The target, a DUF6262 family protein from Vibrio, posed a problem of mixed chemistry: its helices carry leucines, isoleucines and tyrosines among charged side chains, so a binder had to cover nonpolar surface without stranding those charges away from water.

Target sequence: MSTRDKLKQALSSLLDERVPITVSAVAKRCGVSHSLIYNNHPDIKDDIKRAKNRQKEEQQAEINRTENEKLVKKVSALEAILKKRKSRDDQETINILIAHITEIYSMYDALLKERNDYAERLYEIEKK

Starting minibinder, 76 residues: MTRTEKVFKELGKIEKELEKYARKDLKELFKKINKGRKNPISPELEERLISSIARRIAANASALLGTKMFKELLKQ

Here is the predicted structure of the unmutated complex.
Amino acid sequence: MSTRDKLKQALSSLLDERVPITVSAVAKRCGVSHSLIYNNHPDIKDDIKRAKNRQKEEQQAEINRTENEKLVKKVSALEAILKKRKSRDDQETINILIAHITEIYSMYDALLKERNDYAERLYEIEKK
Amino acid sequence: MTRTEKVFKELGKIEKELEKYARKDLKELFKKINKGRKNPISPELEERLISSIARRIAANASALLGTKMFKELLKQ
């Protein structure tokens, strides 16, 4: 197996394991130096960079999704608390705000998917 | 840098600015919500809600703008 093939396999393996993607991590997995990747395999370096950026984007999306789930739970708990206190607060205004917040959160996945679909189409054209 | 990468870089900058404005607006909104209440929302919960909502508002707006920008470039 060529060094090039070993580097590609290491990158793929790190992705499958959800390990942070860095040149250092790929080099360590293969037992090669950082400089070998930078100097002798610049296309692999670029592949590593793209994978790192994609992983970062996926991690941010997962963080946002996780925060969304936590927020929905907190909004539901807050709504229950506010219903118990309805005589003391402007409950109608708060309910309207919670409804709008919930709507904003429901839109995210569809909006992101649509943007990414168009971005992927442009990217494929640019690669040709 | 590809045009796709340039758009994402610009969207990232715009998203950060939109998050700042959304955070400011949400702080004013939570002031109104808490005004006159005997048991206002805790500062810790309020800050977490503001941060999460502001981030999502900015992300939604950035995604909508990105769709428009990518569609326009695809027409070229």
């Amino acid at each position: 197996m060529s060094t090039r093939d070993k580097l590609k396999q290491a990158l793929s393996s790190l992705l499958d394991e959800r390990v942070p993607i860095t040149v250092s991590a790929v080099a360590k997995r293969c037992g090669v130096s950082h400089s070998l990747i930078y100097n002798n395999h610049p296309d692999i370096k670029d592949d590593i960079k793209r994978a790192k950026n994609r992983q970062k984007e996926e991690q941010q999306a997962e963080i946002n999704r996780t925060e969304n789930e936590k927020l929905v739970k907190k909004v539901s708990a807050l709504e229950a608390i506010l219903k118990k206190r309805k005589s003391r607060d402007d409950q109608e205004t708060i309910n309207i705000l919670i409804a709008h917040i919930t709507e904003i959160y429901s839109m995210y996945d569809a909006l992101l998917k649509e943007r990414n679909d168009y971005a992927e189409r442009l990217y494929e054209i640019e690669k040709k | 840098m590809t045009r796709t990468e340039k758009v994402f870089k610009e969207l990232g900058k715009i998203e950060k600015e939109l998050e700042k404005y959304a955070r400011k607006d949400l702080k004013e909104l939570f002031k109104k919500i808490n005004k006159g209440r005997k048991n206002p929302i805790s500062p810790e919960l309020e800050e977490r809600l503001i941060s999460s909502i502001a981030r999502r508002i900015a992300a939604n707006a950035s995604a909508l703008l990105g769709t428009k920008m990518f569609k326009e470039l695809l027409k070229q």

Nothing here was measured; structures and outcomes alike were computed predictions. Each candidate applied changes to the baseline, the best binder up to that point.

The first candidate combined R3M, F8I, R37H and R48Q. In binder helix 1, Arg3 met target Leu122 and Glu126, and Phe8 lay against target Arg115 and Ala119. The binder's loop residue Arg37 grazed target Ile94, while Arg48 in helix 2 had no steady partner. With these changes, predicted binding improved, and they were kept. His37 hydrogen-bonded to target Arg85 and Asp90, and Gln48 reached target Lys74. These gains perhaps outweighed the lost Glu126 salt bridge and reduced packing at position 8.

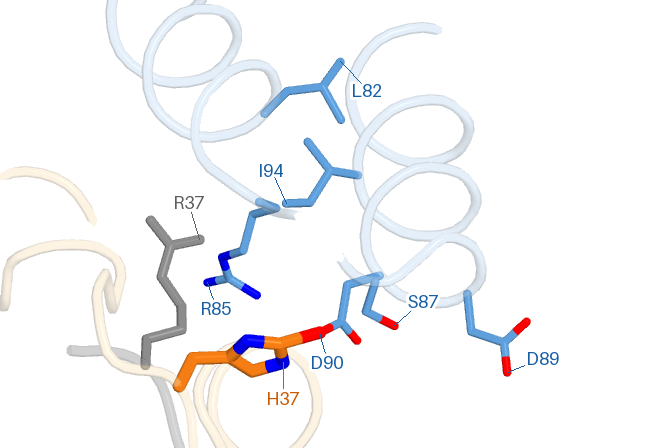
R37H near target Arg85, Asp90 and Ile94, with the old side chain gray, the new one orange and target residues blue. These views use one predicted model apiece and draw its polar contacts as dashes; the text follows the consensus of the predictions, so the two can differ.

Next came L11K, F30Y, L49I and L73Y. Binder Leu11 brushed target Arg115, Phe30 met target Leu97, Leu49 touched target Lys74 and Leu78, and Leu73 covered target Leu122. With this set, predicted binding came out far weaker than for the baseline. No reliable complex emerged to show which change was responsible.

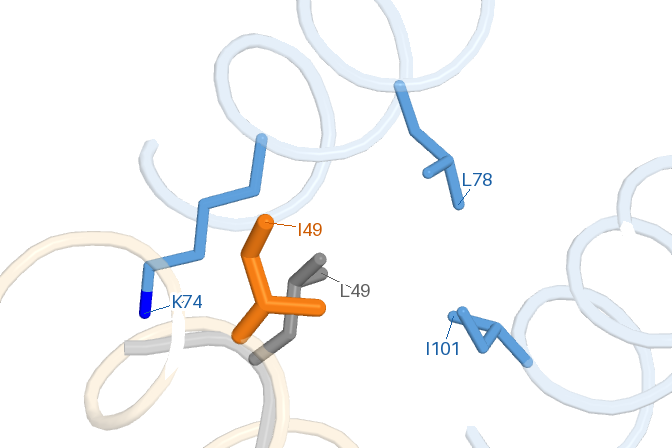
L49I beside target Lys74, Leu78 and Ile101.

H37Y and I57E replaced the loop histidine bonded to target Arg85 and Asp90 and a helix 2 isoleucine resting on target Ile104. This mutant showed enhanced predicted binding and became the baseline. Tyr37 kept both neighbours without the hydrogen bonds, while Glu57 retained Ile104 and hydrogen-bonded to target His100. Glutamate plausibly suited this border, offering methylenes for packing and a polar tip.

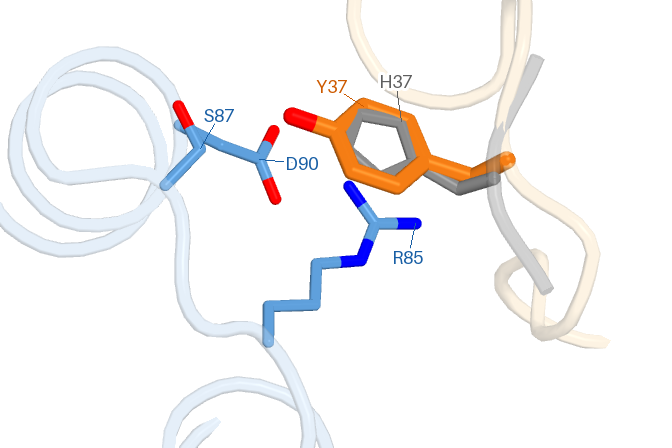
H37Y with target Arg85, Ser87 and Asp90.

N39A and E57L removed a loop amide skimming target Lys84 and Arg85, along with that glutamate. With this pair, modelled binding weakened sharply, leaving no dependable pose. Leucine could not supply the hydrogen bond to target His100, but neither could the earlier isoleucine, so side-chain shape or the loss of binder Asn39 may also have mattered.

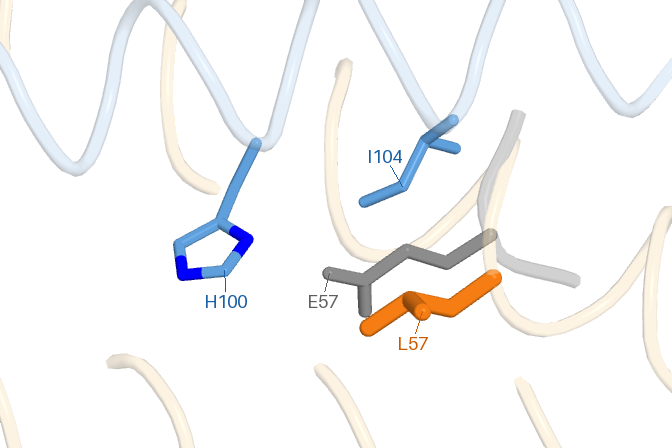
E57L beside target His100 and Ile104.

I33F and L73F enlarged binder Ile33, which touched target Thr93 and bonded through its backbone to Arg85, and binder Leu73, on target Leu122. With both rings, computed binding came out weaker than for the baseline. Phe33 added target Leu97 and Phe73 kept Leu122, but binder Thr2 and Thr4 lost contacts with target Tyr123. The bulk may have disturbed that end, although other contacts formed there.

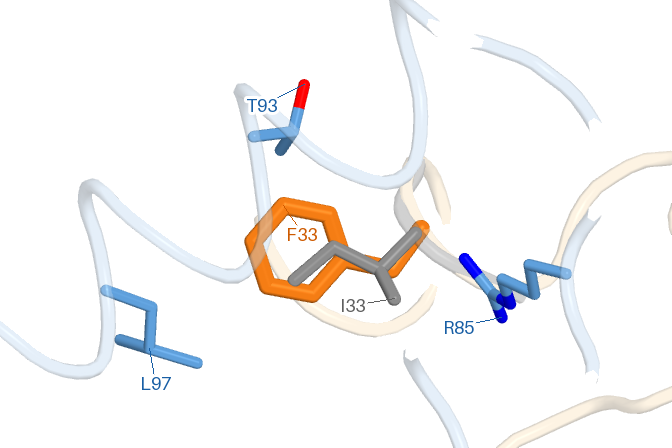
I33F among target Arg85, Thr93 and Leu97.

L45K and F70L altered opposite ends of helix 2, where Leu45 lay against target Lys74 and Ala77, and Phe70 sat among target Arg115, Tyr118, Ala119 and Leu122. The mutant's predicted binding was greatly diminished, and its placement was uncertain. Either a charge near Lys74 or the loss of the broad ring could have been responsible.

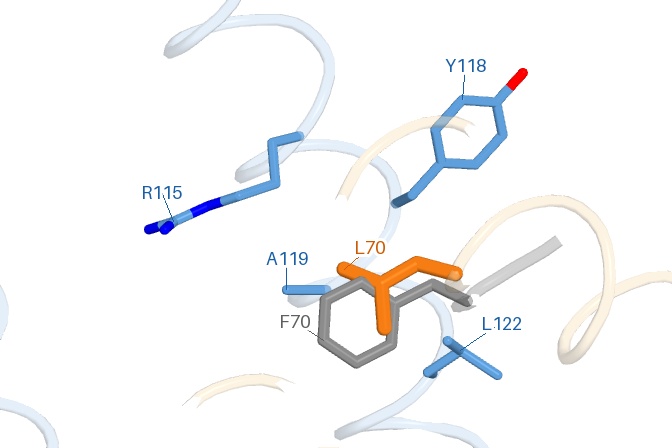
F70L among target Arg115, Tyr118, Ala119 and Leu122.

Another candidate carried M3R, Y37N, I41F and L74I. The old residues respectively contacted target Glu126; Arg85 and Asp90; Ile81; and Tyr118, Arg121 and Leu122. With these changes, predicted binding held steady, and the baseline stayed. Arg3 restored the Glu126 salt bridge, Asn37 hydrogen-bonded to both partners, Phe41 added target Leu78, and Ile74 settled on target Leu122 and Ile125. Losing Tyr118 and Arg121 may have offset the gains.

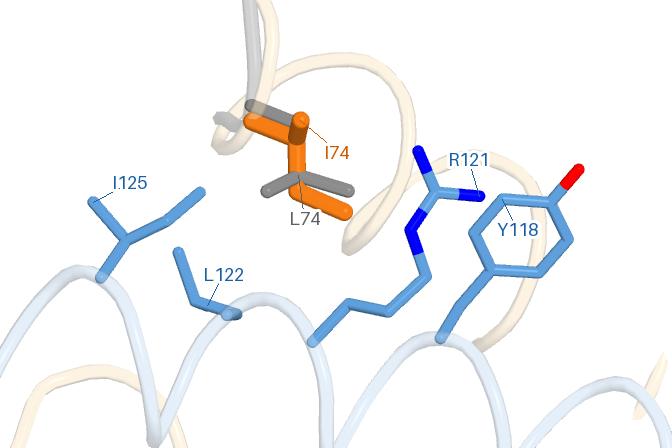
L74I with target Tyr118, Arg121, Leu122 and Ile125.

E5W and N39T affected the fringe, where binder Glu5 grazed target Tyr123 and Asn39 skimmed target Lys84 and Arg85. With the pair, modelled binding came out about equal to the baseline, and neither was kept. Trp5 met target Asn53, while Thr39 only brushed target Ile81 and Arg85, apparently exchanging one marginal arrangement for another.

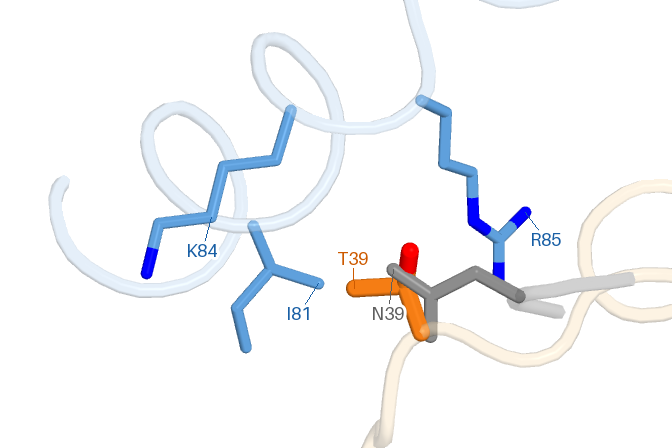
N39T near target Ile81, Lys84 and Arg85.

M3V and L49F replaced the methionine whose backbone bonded to target Glu126 and the leucine against target Lys74 and Leu78. Predicted binding was preserved in this mutant, which was not carried forward. Val3 kept the bond, as expected of a main-chain interaction. Phe49 additionally reached target Leu71, Val75 and Ile101, but the contacts did not explain why wider coverage brought no benefit.

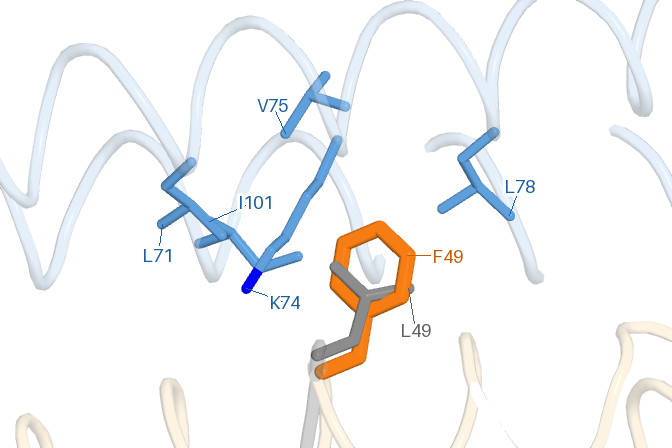
L49F among target Leu71, Lys74, Val75, Leu78 and Ile101.

Y37K and F70V removed two rings, one against target Arg85 and Asp90, the other in the patch around target Tyr118. With these changes, computed binding weakened greatly, and no trustworthy complex formed. Valine was probably too small for that patch, consistent with the F70L candidate, though lysine beside Arg85 might also have contributed.

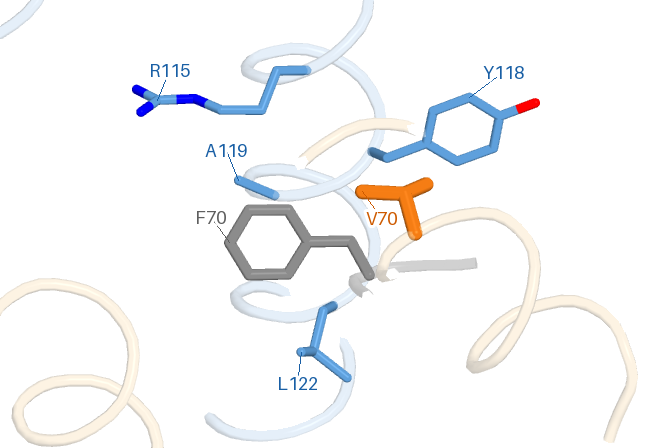
F70V with target Arg115, Tyr118, Ala119 and Leu122.

G66W and L73K lay late in helix 2, where Gly66 scarcely reached target Arg115 and Leu73 covered target Leu122. With both, predicted binding came out far weaker than for the baseline. Trp66 leaned on Arg115, Lys73 still met Leu122, and binder Lys71 gained a salt bridge to target Glu114. However, binder Met3 lost target Glu126, and Thr4 lost target Ala119 and Tyr123, suggesting that the start of helix 1 had been dislodged.

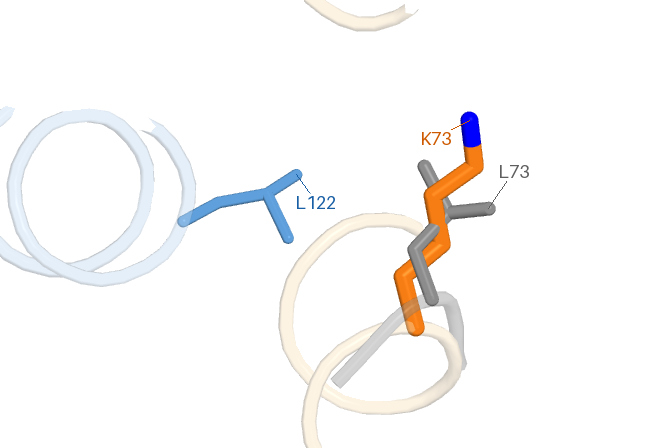
L73K beside target Leu122.

Y37S and L64K exchanged the tyrosine against target Arg85 and Asp90 and a helix 2 leucine on target Leu111. The mutant had enhanced predicted binding, and both changes were kept. Ser37 hydrogen-bonded to Arg85, while Lys64 maintained the Leu111 contact, presumably through its aliphatic stem. A compact hydroxyl may have suited the charged target loop, but neither change was tested alone.

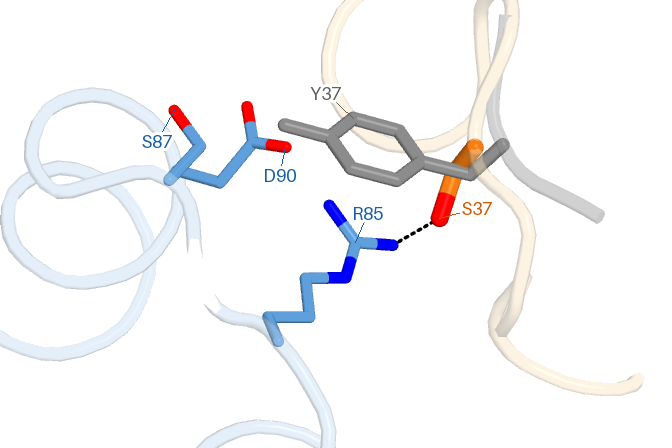
Y37S near target Arg85, Ser87 and Asp90.

I33D and R56L followed. Binder Ile33 contacted target Arg85 and Thr93, and Arg56, midway along helix 2, stretched over target Ile104, Tyr105 and Tyr108. With this pair, modelled binding improved, giving a new baseline. Asp33 formed a salt bridge with Arg85, Leu56 retained Ile104 and Tyr105, and binder Ile41 gained target Ile94. The likely advantage was pairing one charge while removing another from a largely nonpolar surface.

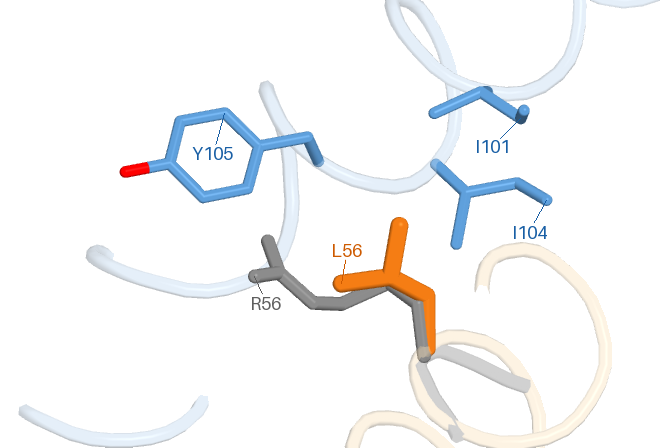
R56L with target Ile101, Ile104 and Tyr105.

D33Y and L56I revisited that salt-bridging aspartate and the leucine on target Ile104 and Tyr105. With them, predicted binding came out weaker than for the baseline. Tyr33 hydrogen-bonded to target Glu79 and lay against Leu82 and Lys83, while Ile56 added target Tyr108. These contacts apparently did not repay the lost charge pair, although isoleucine's branching may also have fitted the helix less well.

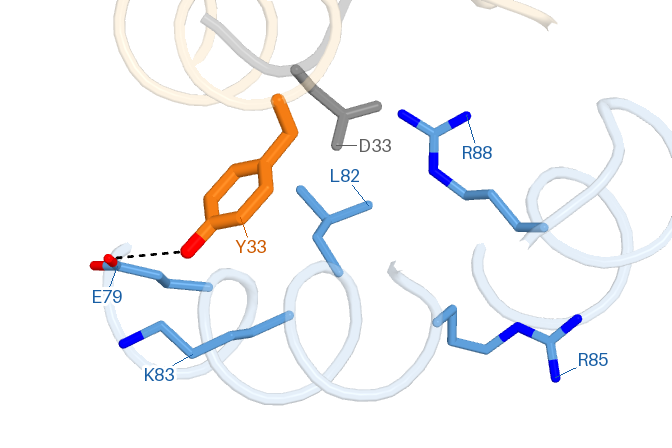
D33Y among target Glu79, Leu82, Lys83 and Arg85.

T4V and N60Y replaced two polar binder residues. Thr4 touched target Ala119 and hydrogen-bonded to Glu126; Asn60 bonded to the backbone of target Ile104 beside Tyr108 and Leu111. Computed binding was severely diminished in this mutant, with no credible docking arrangement. Valine lacks the hydroxyl and tyrosine is much larger than asparagine, so either could have broken a closely fitted hydrogen bond.

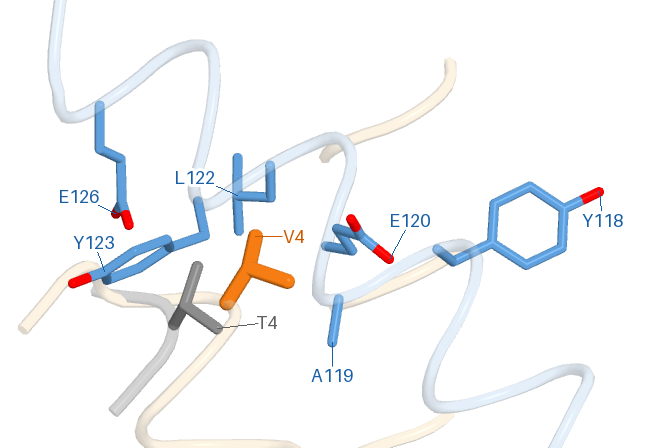
T4V near target Ala119, Tyr123 and Glu126.

L45G, L49R, K64Q and L74I ran along helix 2. Leu45 and Leu49 had by then shifted onto target Ile94 and Leu97. Lys64 touched target Leu111 near the like charge of target Lys74, and binder Leu74 met target Tyr118, Arg121 and Leu122. With these changes, predicted binding weakened drastically, and the binder could not be placed reliably. Since L74I had appeared in a neutral candidate, stripping nonpolar cover at positions 45 and 49 seemed the likelier cause.

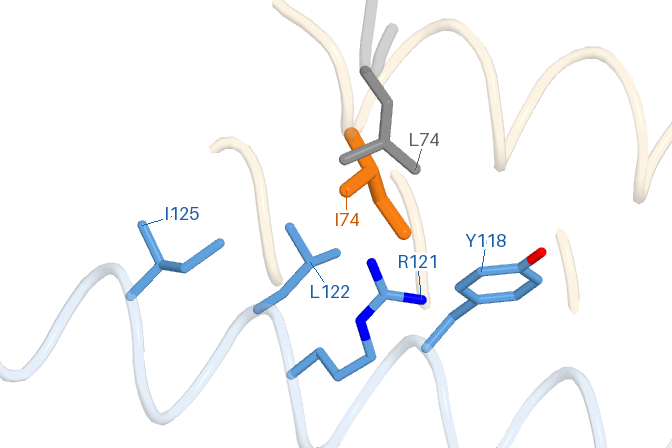
L74I beside target Tyr118, Arg121, Leu122 and Ile125.

The best design was therefore the baseline established by I33D and R56L. It carried R3M, F8I, I33D, R37S, R48Q, R56L, I57E and L64K, had a confidently modelled interface, and was predicted to bind far better than the start.

Final sequence: MTMTEKVIKELGKIEKELEKYARKDLKELFKKDNKGSKNPISPELEEQLISSIARLEAANASAKLGTKMFKELLKQ

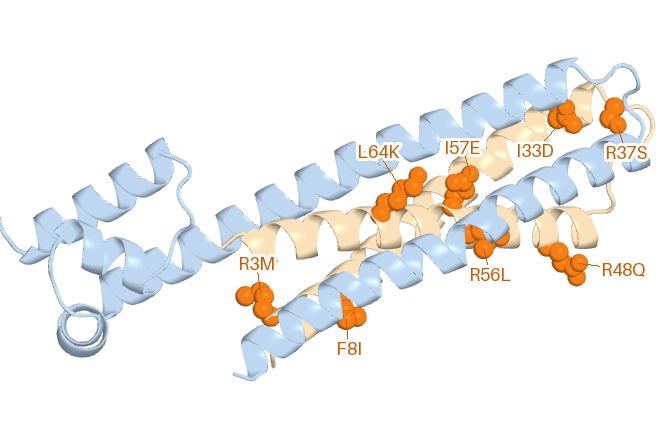
The whole final complex, with the target pale blue, the binder pale orange and side chains that differ from the start as orange spheres.

The predictions favored a largely nonpolar stripe along binder helix 2: Leu45, Leu49, Ile53 and Leu56 covering the target from Ile94 to Tyr105, then Phe70, Leu73 and Leu74 around target Tyr118 and Leu122. They also favored short polar side chains at specific points: Thr4 at target Glu126, Asn60 and Thr67 at the target backbone, and Asp33 opposite target Arg85. Long charged side chains suited binder positions 57 and 64, with Glu57 ending against target Lys74 and Ile104, while positions 3 and 37 accepted varied chemistry.

Because changes always came in groups, the cautions remained inferences. The predictions argued against shrinking binder Phe70, putting rings or charge at 73, aromatics at 33 or positive charge at 45 or 49, and giving up the hydrogen-bonding side chains at 4 and 60.